# Reworking a minibinder against a Burkholderiales integrase DNA-binding domain

The target was an integrase DNA-binding domain-containing protein from Burkholderiales, possibly represented here by just one domain. The binding site centered on a strand near its N-terminus and took in neighboring strands, loops and helices. All structures were computed rather than measured, so every effect on binding below is a prediction.

Target sequence: MYVAVSPAGALSFRYDYRMSGRRETLVIGRYDPDIGAKRGRNPDDLDYGMSLSLTEARLLLARAWRLVEHGESPRATVAANAS

Starting design, a 94-residue minibinder: SATFEEIVEIMVEFLGSPSLIDMEYDPEDSSLRVESPNGDAVIFEGLSAEQAERLVRRISAYFIAAQNAGADLEEYVDEDGNPRYRLELDDANN

Predicted starting complex, target first:
């Protein structure tokens, strides 16, 4: 996982992985340091694309990593849930 | 959007207090990658080589001050021809 910093100063958590020989990138969410100061969101309420603390982003990374280990695209899963 | 100081505070918290920081500029992506030994990274997008070099100096100064450390900044070119920087941070107070 890495944090990407745009020229405008927007921060996002991203995960690069390989799927069927192709590189894919999942945007896990946006980094919000103020959320990190506020404890107590239920991990089951977290979803990709949200504003996340570092701890919350690492939880979502673990979920995405498990999908990749099982040959499933996290990006395809996020797209299916958005419908 | 975050200010530079907020971005650097986030970078310090995200990377921790590493004794080694690798930084690489990729001219194809116009990006500076700042990486700790555990593989976590911060990538700054939309930088010229000149901007990336200035940013490396600012980041290095910040980590040195934040850790109150002795430091050795090594500059080199990798096998792909990309500029790289290695910051070793010693506990100079020990």
């Amino acid at each position: 996982m890495y944090v990407a910093v745009s020229p405008a100063g927007a921060l996002s958590f991203r995960y690069d992985y390989r799927m069927s020989g192709r590189r894919e990138t999942l945007v896990i969410g946006r980094y919000d340091p103020d959320i990190g100061a506020k404890r107590g969101r239920n991990p089951d309420d977290l979803d990709y694309g949200m504003s996340l603390s570092l701890t919350e982003a690492r939880l979502l990374l673990a979920r995405a990593w498990r999908l990749v280990e099982h040959g499933e695209s996290p990006r395809a899963t996020v797209a299916a849930n958005a419908s | 959007s975050a200010t530079f100081e907020e971005i650097v505070e986030i970078m310090v918290e995200f990377l921790g207090s590493p004794s080694l920081i690798d930084m690489e500029y990729d001219p194809e992506d116009s990006s500076l990658r700042v990486e700790s030994p555990n593989g976590d990274a911060v990538i700054f997008e939309g930088l010229s080589a000149e901007q990336a070099e200035r940013l490396v100096r600012r980041i290095s100064a910040y980590f040195i001050a934040a850790q109150n450390a002795g430091a050795d900044l090594e500059e080199y070119v990798d096998e792909d021809g990309n500029p790289r920087y290695r910051l070793e941070l010693d506990d100079a107070n020990n």

In the starting model, the binder's third strand paired with the target's N-terminal strand, while its first helix laid hydrophobic side chains against the adjacent surface. Each mutant was built from the running best and compared with it. Replacements always refer to binder residues, and their contact partners belong to the target.

## T3->L

Binder T3, in the N-terminal loop, had no consistent contact with the target. Computed against the running best, T3->L was flat for binding and was not kept.

Leucine reached target G9, but binder S1 and A2 lost their hydrogen bonds to target A8 and G9, and S1 left G9. The gain and losses may have canceled.

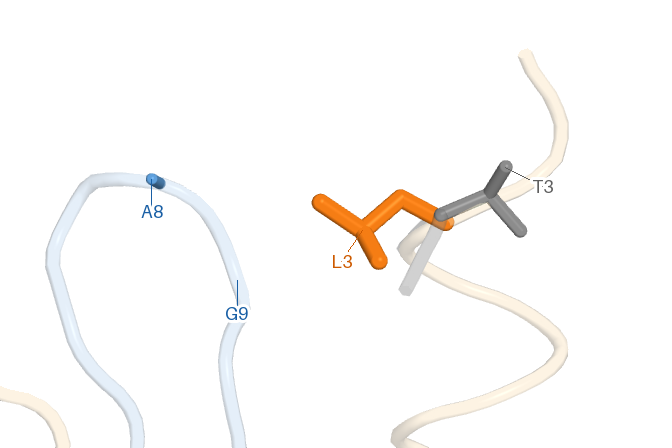
T3->L near target A8 and G9, with the old side chain gray, the new one orange and target residues blue. The close-ups each come from a single predicted structure, whose polar contacts are dashed; only those that persist from model to model count as bonds in the text.

## S1->F, I43->W and E45->D

Binder S1 hydrogen-bonded to the backbone of target A8 and touched G9. In the third strand, I43 lay against target Y2 and made backbone hydrogen bonds to V3 and V5, while E45 bonded to V5's backbone and formed a salt bridge with R14. Against the running best, this mutant lost on predicted affinity and was dropped.

Tryptophan preserved the contacts at 43, but phenylalanine gave up the A8 bond and the shorter aspartate lost R14. Those losses or tryptophan's bulk could have been responsible.

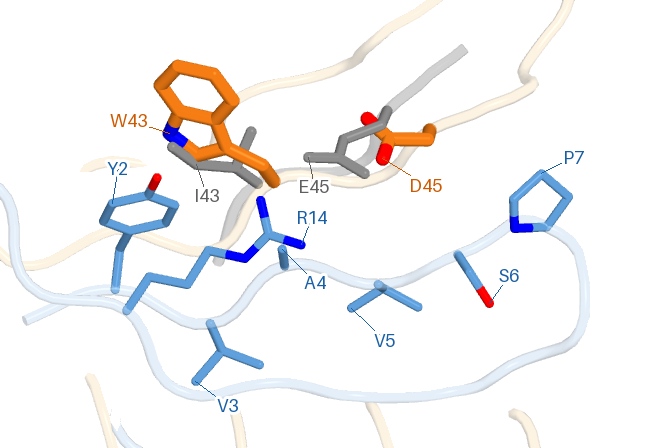
I43->W and E45->D with target Y2 through P7 and R14.

## I10->V, E13->S and F44->M

In the first helix, binder I10 rested on target L11 and Y31, and E13 grazed L54. Strand residue F44 covered target V5. The model returned essentially unaltered binding, and the running best stayed.

Valine exchanged Y31 for V3, serine brushed Y31 and L54, and methionine still covered V5, although binder S1 and A2 let go. Positions 10 and 44 remained hydrophobic, which probably explained the tolerance.

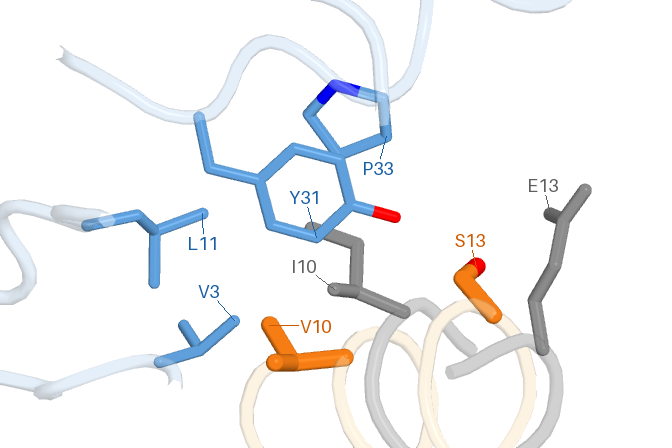
I10->V and E13->S with target V3, L11, Y31 and P33.

## A41->E, V42->I and E45->Q

Binder A41 bonded to the backbone of target V3, V42 touched the same valine, and E45 held V5 and R14. Following these replacements, the complex showed about the same predicted binding, so none was adopted.

Strand pairing and the V3 contact survived, while binder I10 gained target F13 and I7 lost L11. Neutral glutamine could not form the R14 salt bridge, suggesting that this bridge was dispensable, at least in this combination.

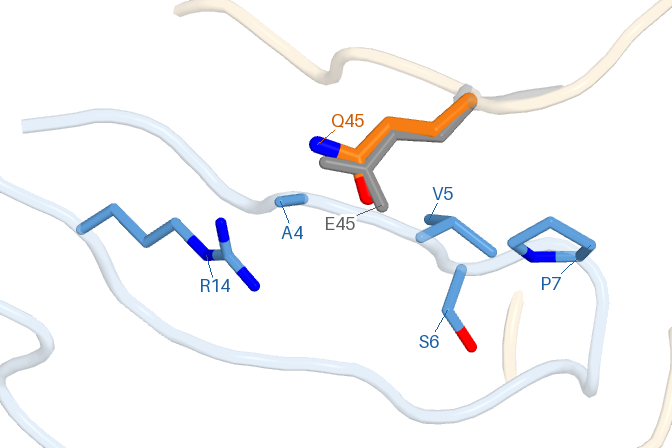
E45->Q with target A4 through P7 and R14.

## I7->V, V42->H and F44->M

Binder I7, in the first helix, contacted target V5 and L11, while V42 and F44 met V3 and V5. Computed against the running best, the mutant was strongly negative for binding and was discarded.

The model could not place the binder reliably, leaving no contacts to interpret. F44->M had been tolerated earlier, so a polar histidine beside hydrophobic V3 was a plausible culprit, though it was never tested alone.

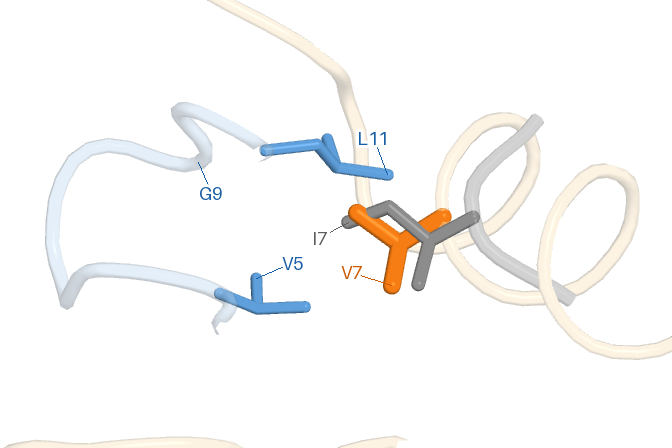
I7->V with target V5, G9 and L11.

## E13->I, G39->L and I43->T

Binder E13 skimmed target L54, strand residue G39 had no lasting contact, and I43 met Y2 while pairing with V3 and V5. This mutant lost to the running best on predicted affinity and was set aside.

The replaced positions kept the same partners, but binder S1 lost its A8 bond and I7 left L11. Threonine may have offered Y2 a poorer hydrophobic surface, or losing glycine may have strained the strand. The contacts did not settle it.

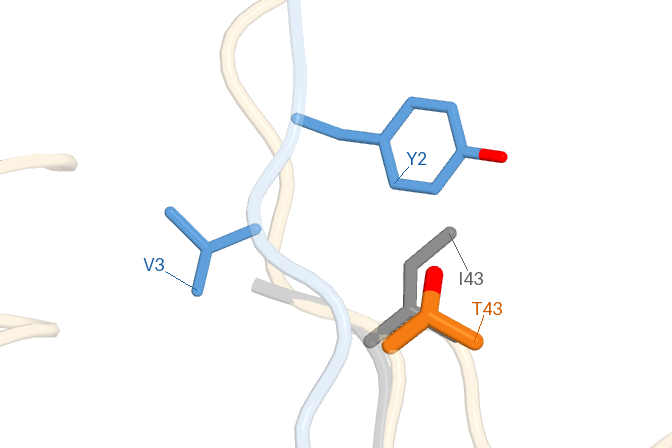
I43->T with target Y2 and V3.

## A2->Q

Binder A2, in the N-terminal loop, made a backbone hydrogen bond with target G9. The model's verdict on A2->Q was little change in binding, so alanine stayed.

Glutamine kept that bond and also reached target L11. A flexible, polar side chain probably gained little from touching a leucine.

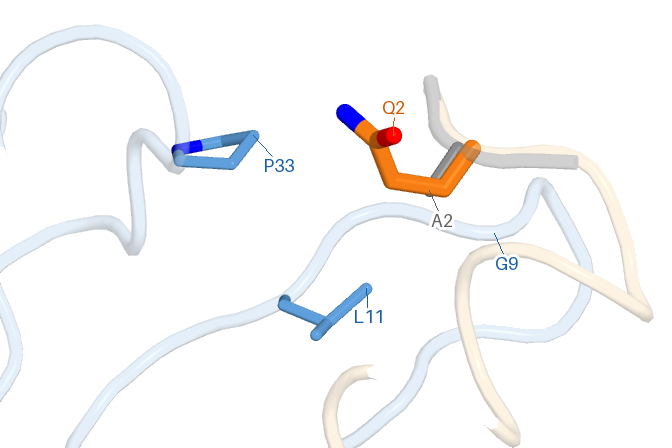
A2->Q with target G9, L11 and P33.

## E13->Y, A41->W and I43->F

Binder E13 lightly touched target L54, A41 paired with V3, and I43 paired with V3 and V5 beside Y2. Following these replacements, the complex showed severely impaired predicted binding, and the mutant was rejected.

No trustworthy bound arrangement emerged. Large rings at 41 and 43, on the same face of the strand, might have crowded target Y2 and obstructed pairing, but tyrosine at 13 could also have contributed.

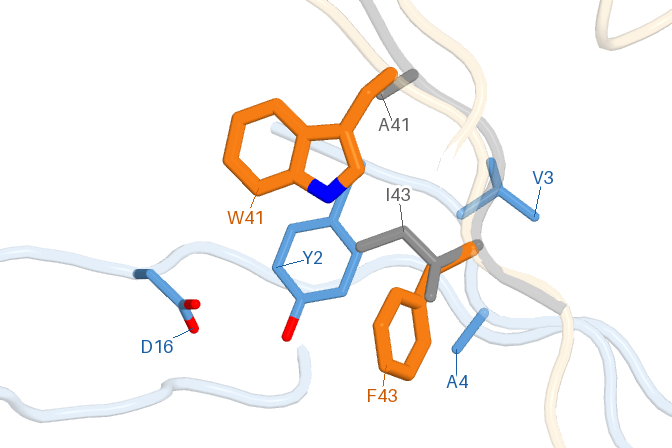
I43->F and A41->W with target Y2, V3, A4 and D16.

## D40->K, I43->L and F44->L

In the third strand, binder D40 just reached target M1, I43 met Y2 and paired with V3 and V5, and F44 covered V5. Computed against the running best, the combination was negative for binding and went no further.

Both leucines kept the old contacts, and L43 added target A4, though binder S1 and I7 lost G9 and L11, respectively. Lysine brought a positive charge close to target R58, making repulsion a likely contributor.

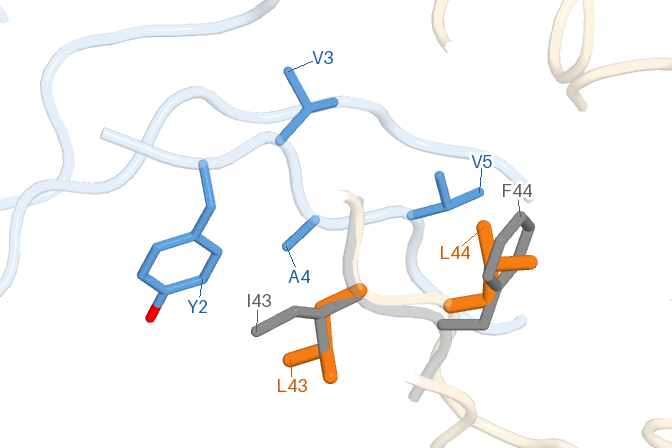
I43->L and F44->L with target Y2 through V5.

## F44->Y

Binder F44 sat against target V5. The F44->Y mutant tied with the running best on predicted affinity and was not retained.

Tyrosine made the same contact, and its hydroxyl found no target partner. As with methionine earlier, hydrophobic cover for V5 seemed to be enough.

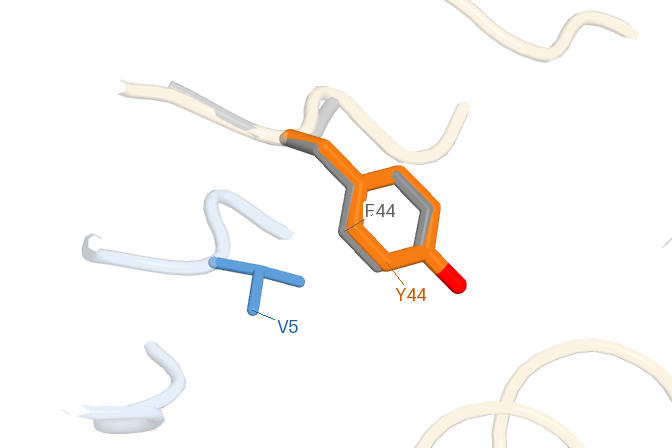
F44->Y with target V5.

## A41->V

Binder A41 engaged target V3 through its backbone. For A41->V, the model gave much the same binding, leaving the running best in place.

Valine preserved the pairing and added a contact with target Y2. This position seemed to contribute mainly through its main chain, with room for a moderately larger side chain.

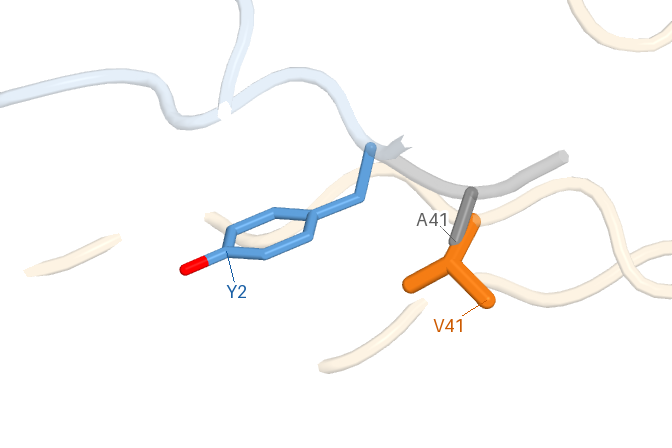
A41->V with target Y2.

## F14->Y

Binder F14, in the first helix, nestled among target M1, Y2, V3 and L54. After F14->Y, the complex showed essentially unchanged predicted binding, and tyrosine was not adopted.

The ring still met V3 and L54 and gained a hydrogen bond to M1's backbone, but lost its packing with M1 and Y2. The exchange appeared roughly even, perhaps because a hydroxyl must give up water to bond at an interface.

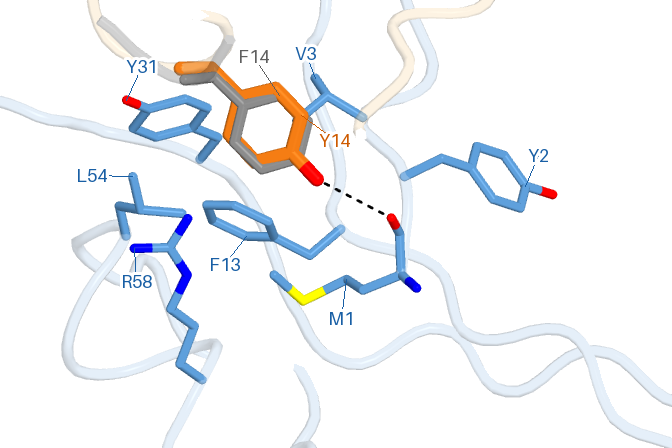
F14->Y with target M1, Y2, V3, F13, Y31, L54 and R58.

## A2->I, F14->L and A41->M

Binder A2 and A41 made backbone bonds to target G9 and V3, and F14 touched M1, Y2, V3 and L54. Computed against the running best, this trio was flat for binding and was left behind.

Isoleucine spread across target G9, L11, Y31 and P33, and methionine added Y2. However, the G9 bond and binder S1's contacts disappeared, and leucine retained only V3 and L54. The new packing may simply have offset the losses.

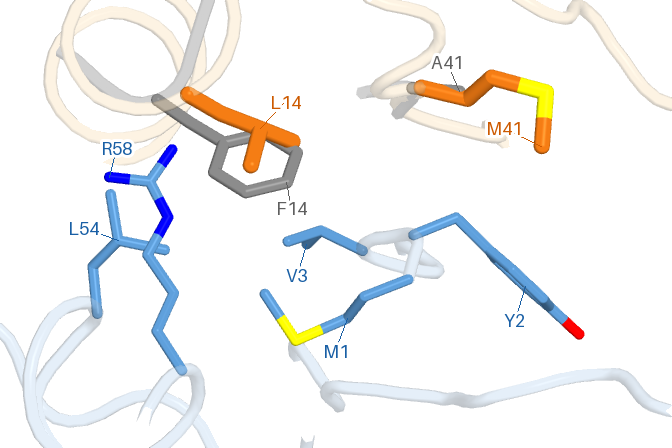
F14->L and A41->M with target M1, Y2, V3, L54 and R58.

## I7->K

Binder I7 leaned on target V5 and L11. The I7->K mutant drew level with the running best on predicted affinity and was not kept.

Lysine found no stable partner and binder S1 and A2 detached, while E45 picked up packing with V5. The contacts did not explain the tie, but it suggested that I7 was not an essential anchor.

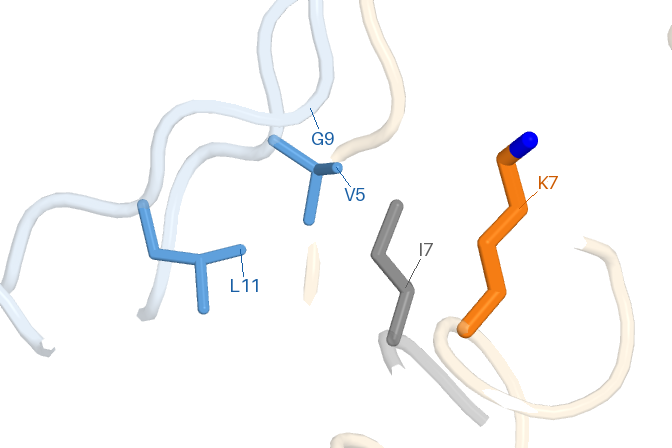
I7->K with target V5, G9 and L11.

## F14->M

Binder F14 occupied the patch formed by target M1, Y2, V3 and L54. The model reported improved binding for F14->M, and this mutant became the running best.

Methionine kept all those partners, while binder A2 gained target L11 and I10 gained L54. Its flexible, unbranched side chain may have let the helix settle more snugly than the aromatic rings or branched leucine had allowed.

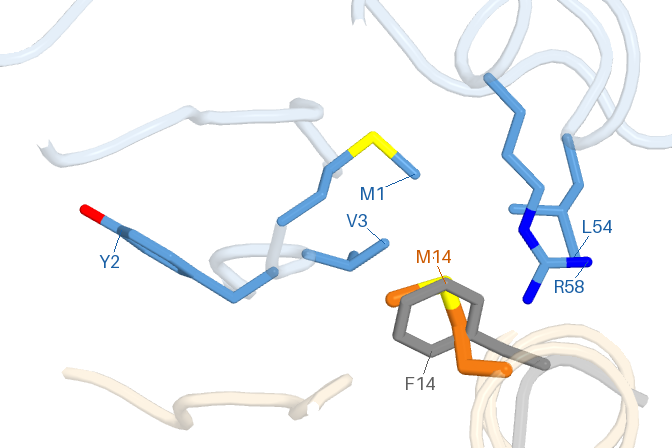
F14->M with target M1, Y2, V3, L54 and R58.

## E6->I, S36->A and V42->I

In the running best, binder E6 in the first helix touched target P33, S36 in the second strand had no regular contact, and V42 only brushed V3 and V5. Following these replacements, the complex showed improved predicted binding, and all three were carried forward.

Isoleucine at 6 met both Y31 and P33, while positions 36 and 42 gained nothing. Binder A2 added packing with target G9, I10 reached V3, and E13 hydrogen-bonded to Y31, although I7 lost L11 and M14 lost M1 and Y2. A hydrophobic side chain should suit tyrosine and proline rings better than a charged one, but no mutant isolated E6->I.

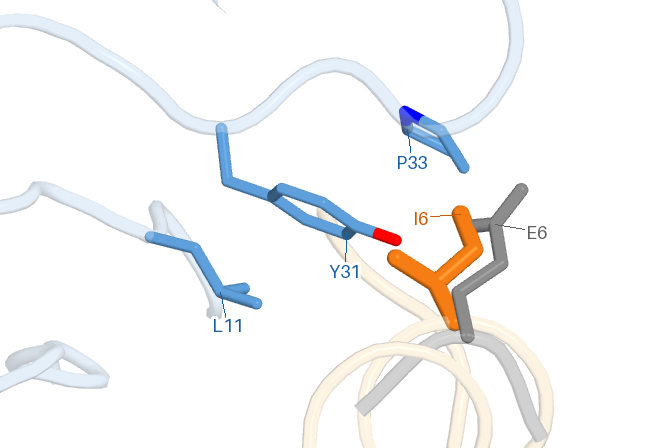
E6->I with target L11, Y31 and P33.

## I10->Y, E13->V and E45->T

Binder I10 now contacted target V3, L11, Y31 and L54. E13 bonded to Y31 and touched L54, while E45 held V5 and R14. Computed against the running best, this mutant was sharply negative for binding and was abandoned.

Tyrosine retained only Y31, valine lost the hydrogen bond, and threonine gained another bond to V5 but lost R14. Binder A2 also left G9, and D40 lost a bond to M1's backbone. Since valine had been tolerated at 10, an oversized tyrosine may have displaced the helix, with the polar losses adding to the cost.

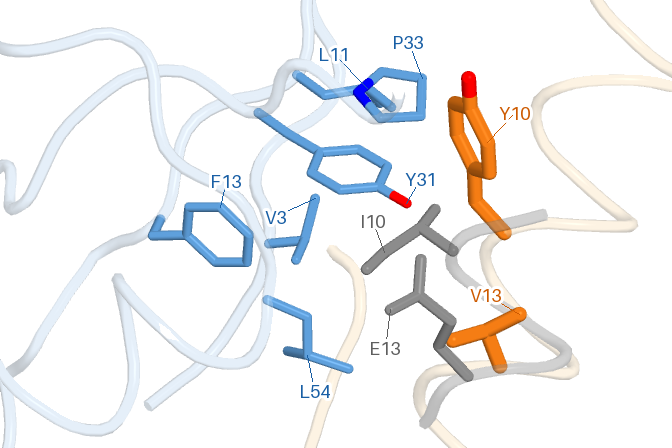
I10->Y and E13->V with target V3, L11, F13, Y31, P33 and L54.

## T3->L with M14, I6, A36 and I42

Binder T3 still made no persistent target contact. Against the updated running best, T3->L tied on predicted affinity, so threonine remained.

Leucine again touched target G9 while binder A2 lost its hold there. The repeat suggested that the two positions traded off against each other.

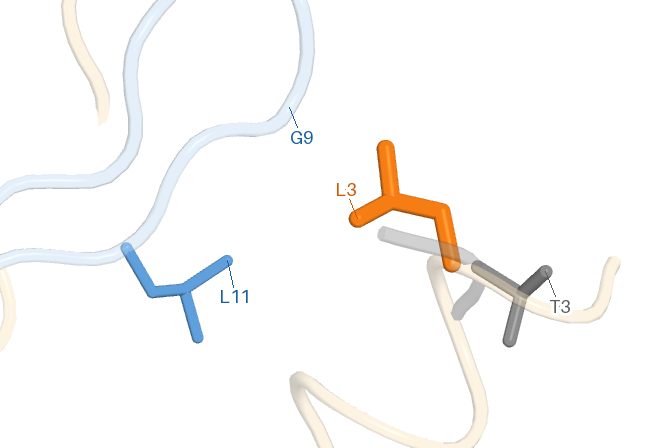
T3->L with target G9 and L11.

## Y25->F, D29->A and I43->V

Binder Y25, in the first strand, and D29, in a loop, had no enduring target contacts, whereas I43 met Y2 and paired with V3 and V5. The model indicated practically unaltered binding, and the running best stood.

Positions 25 and 29 stayed out of contact, and valine reproduced isoleucine's interactions. Both are hydrophobic and beta-branched, a combination that favors strands and that the other replacements at 43 lacked.

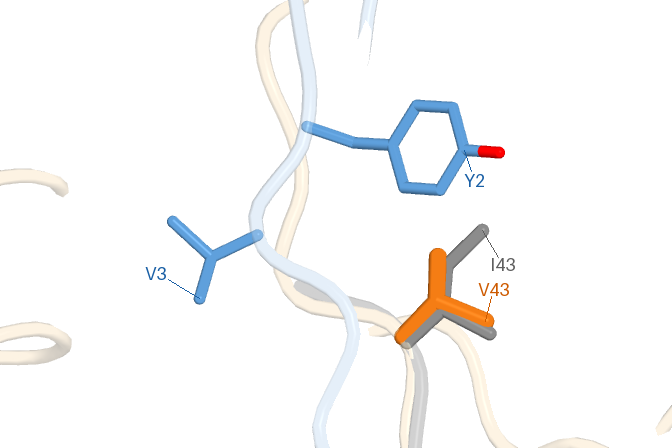
I43->V with target Y2 and V3.

## The resulting design

The best design overall carried E6->I, F14->M, S36->A and V42->I. It was predicted to bind far better than the start, with a confidently modeled interface.

Final sequence: SATFEIIVEIMVEMLGSPSLIDMEYDPEDSSLRVEAPNGDAIIFEGLSAEQAERLVRRISAYFIAAQNAGADLEEYVDEDGNPRYRLELDDANN

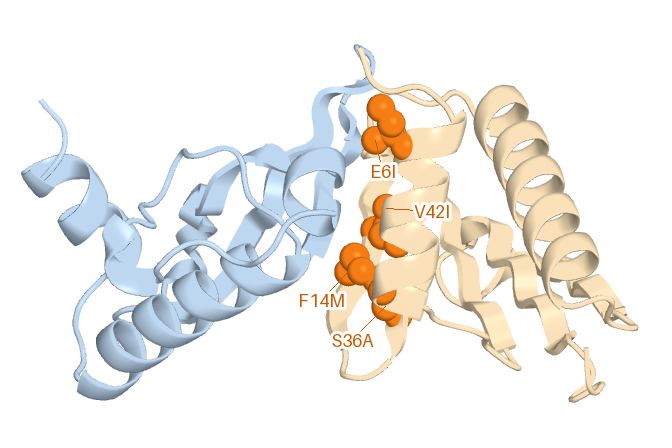
The final complex, with the target pale blue, the binder pale orange and side chains that differ from the start as orange spheres.

## What the predictions favored

The predictions favored a paired strand backed by a hydrophobic helix. Binder A41, I43 and E45 supplied backbone bonds to target M1, V3 and V5. Position 43 suited isoleucine or valine beside target Y2, and 44 accepted several hydrophobic side chains over V5.

On the helix, the models favored flexible methionine at 14 against target V3 and L54, and a compact aliphatic residue at 10 among V3, L11, Y31 and L54. Isoleucine at 6, against Y31 and P33, arrived within a favorable combination. At the edges, binder E13 bonded to target Y31, and D40 and E45 formed salt bridges with R58 and R14, although the R14 bridge appeared optional.

The features to avoid, all inferred from combined replacements, were large rings at binder positions 10, 41 and 43, histidine at 42, and a positive charge at 40 near target R58. Extra contacts from the binder's N-terminal loop brought no clear predicted benefit.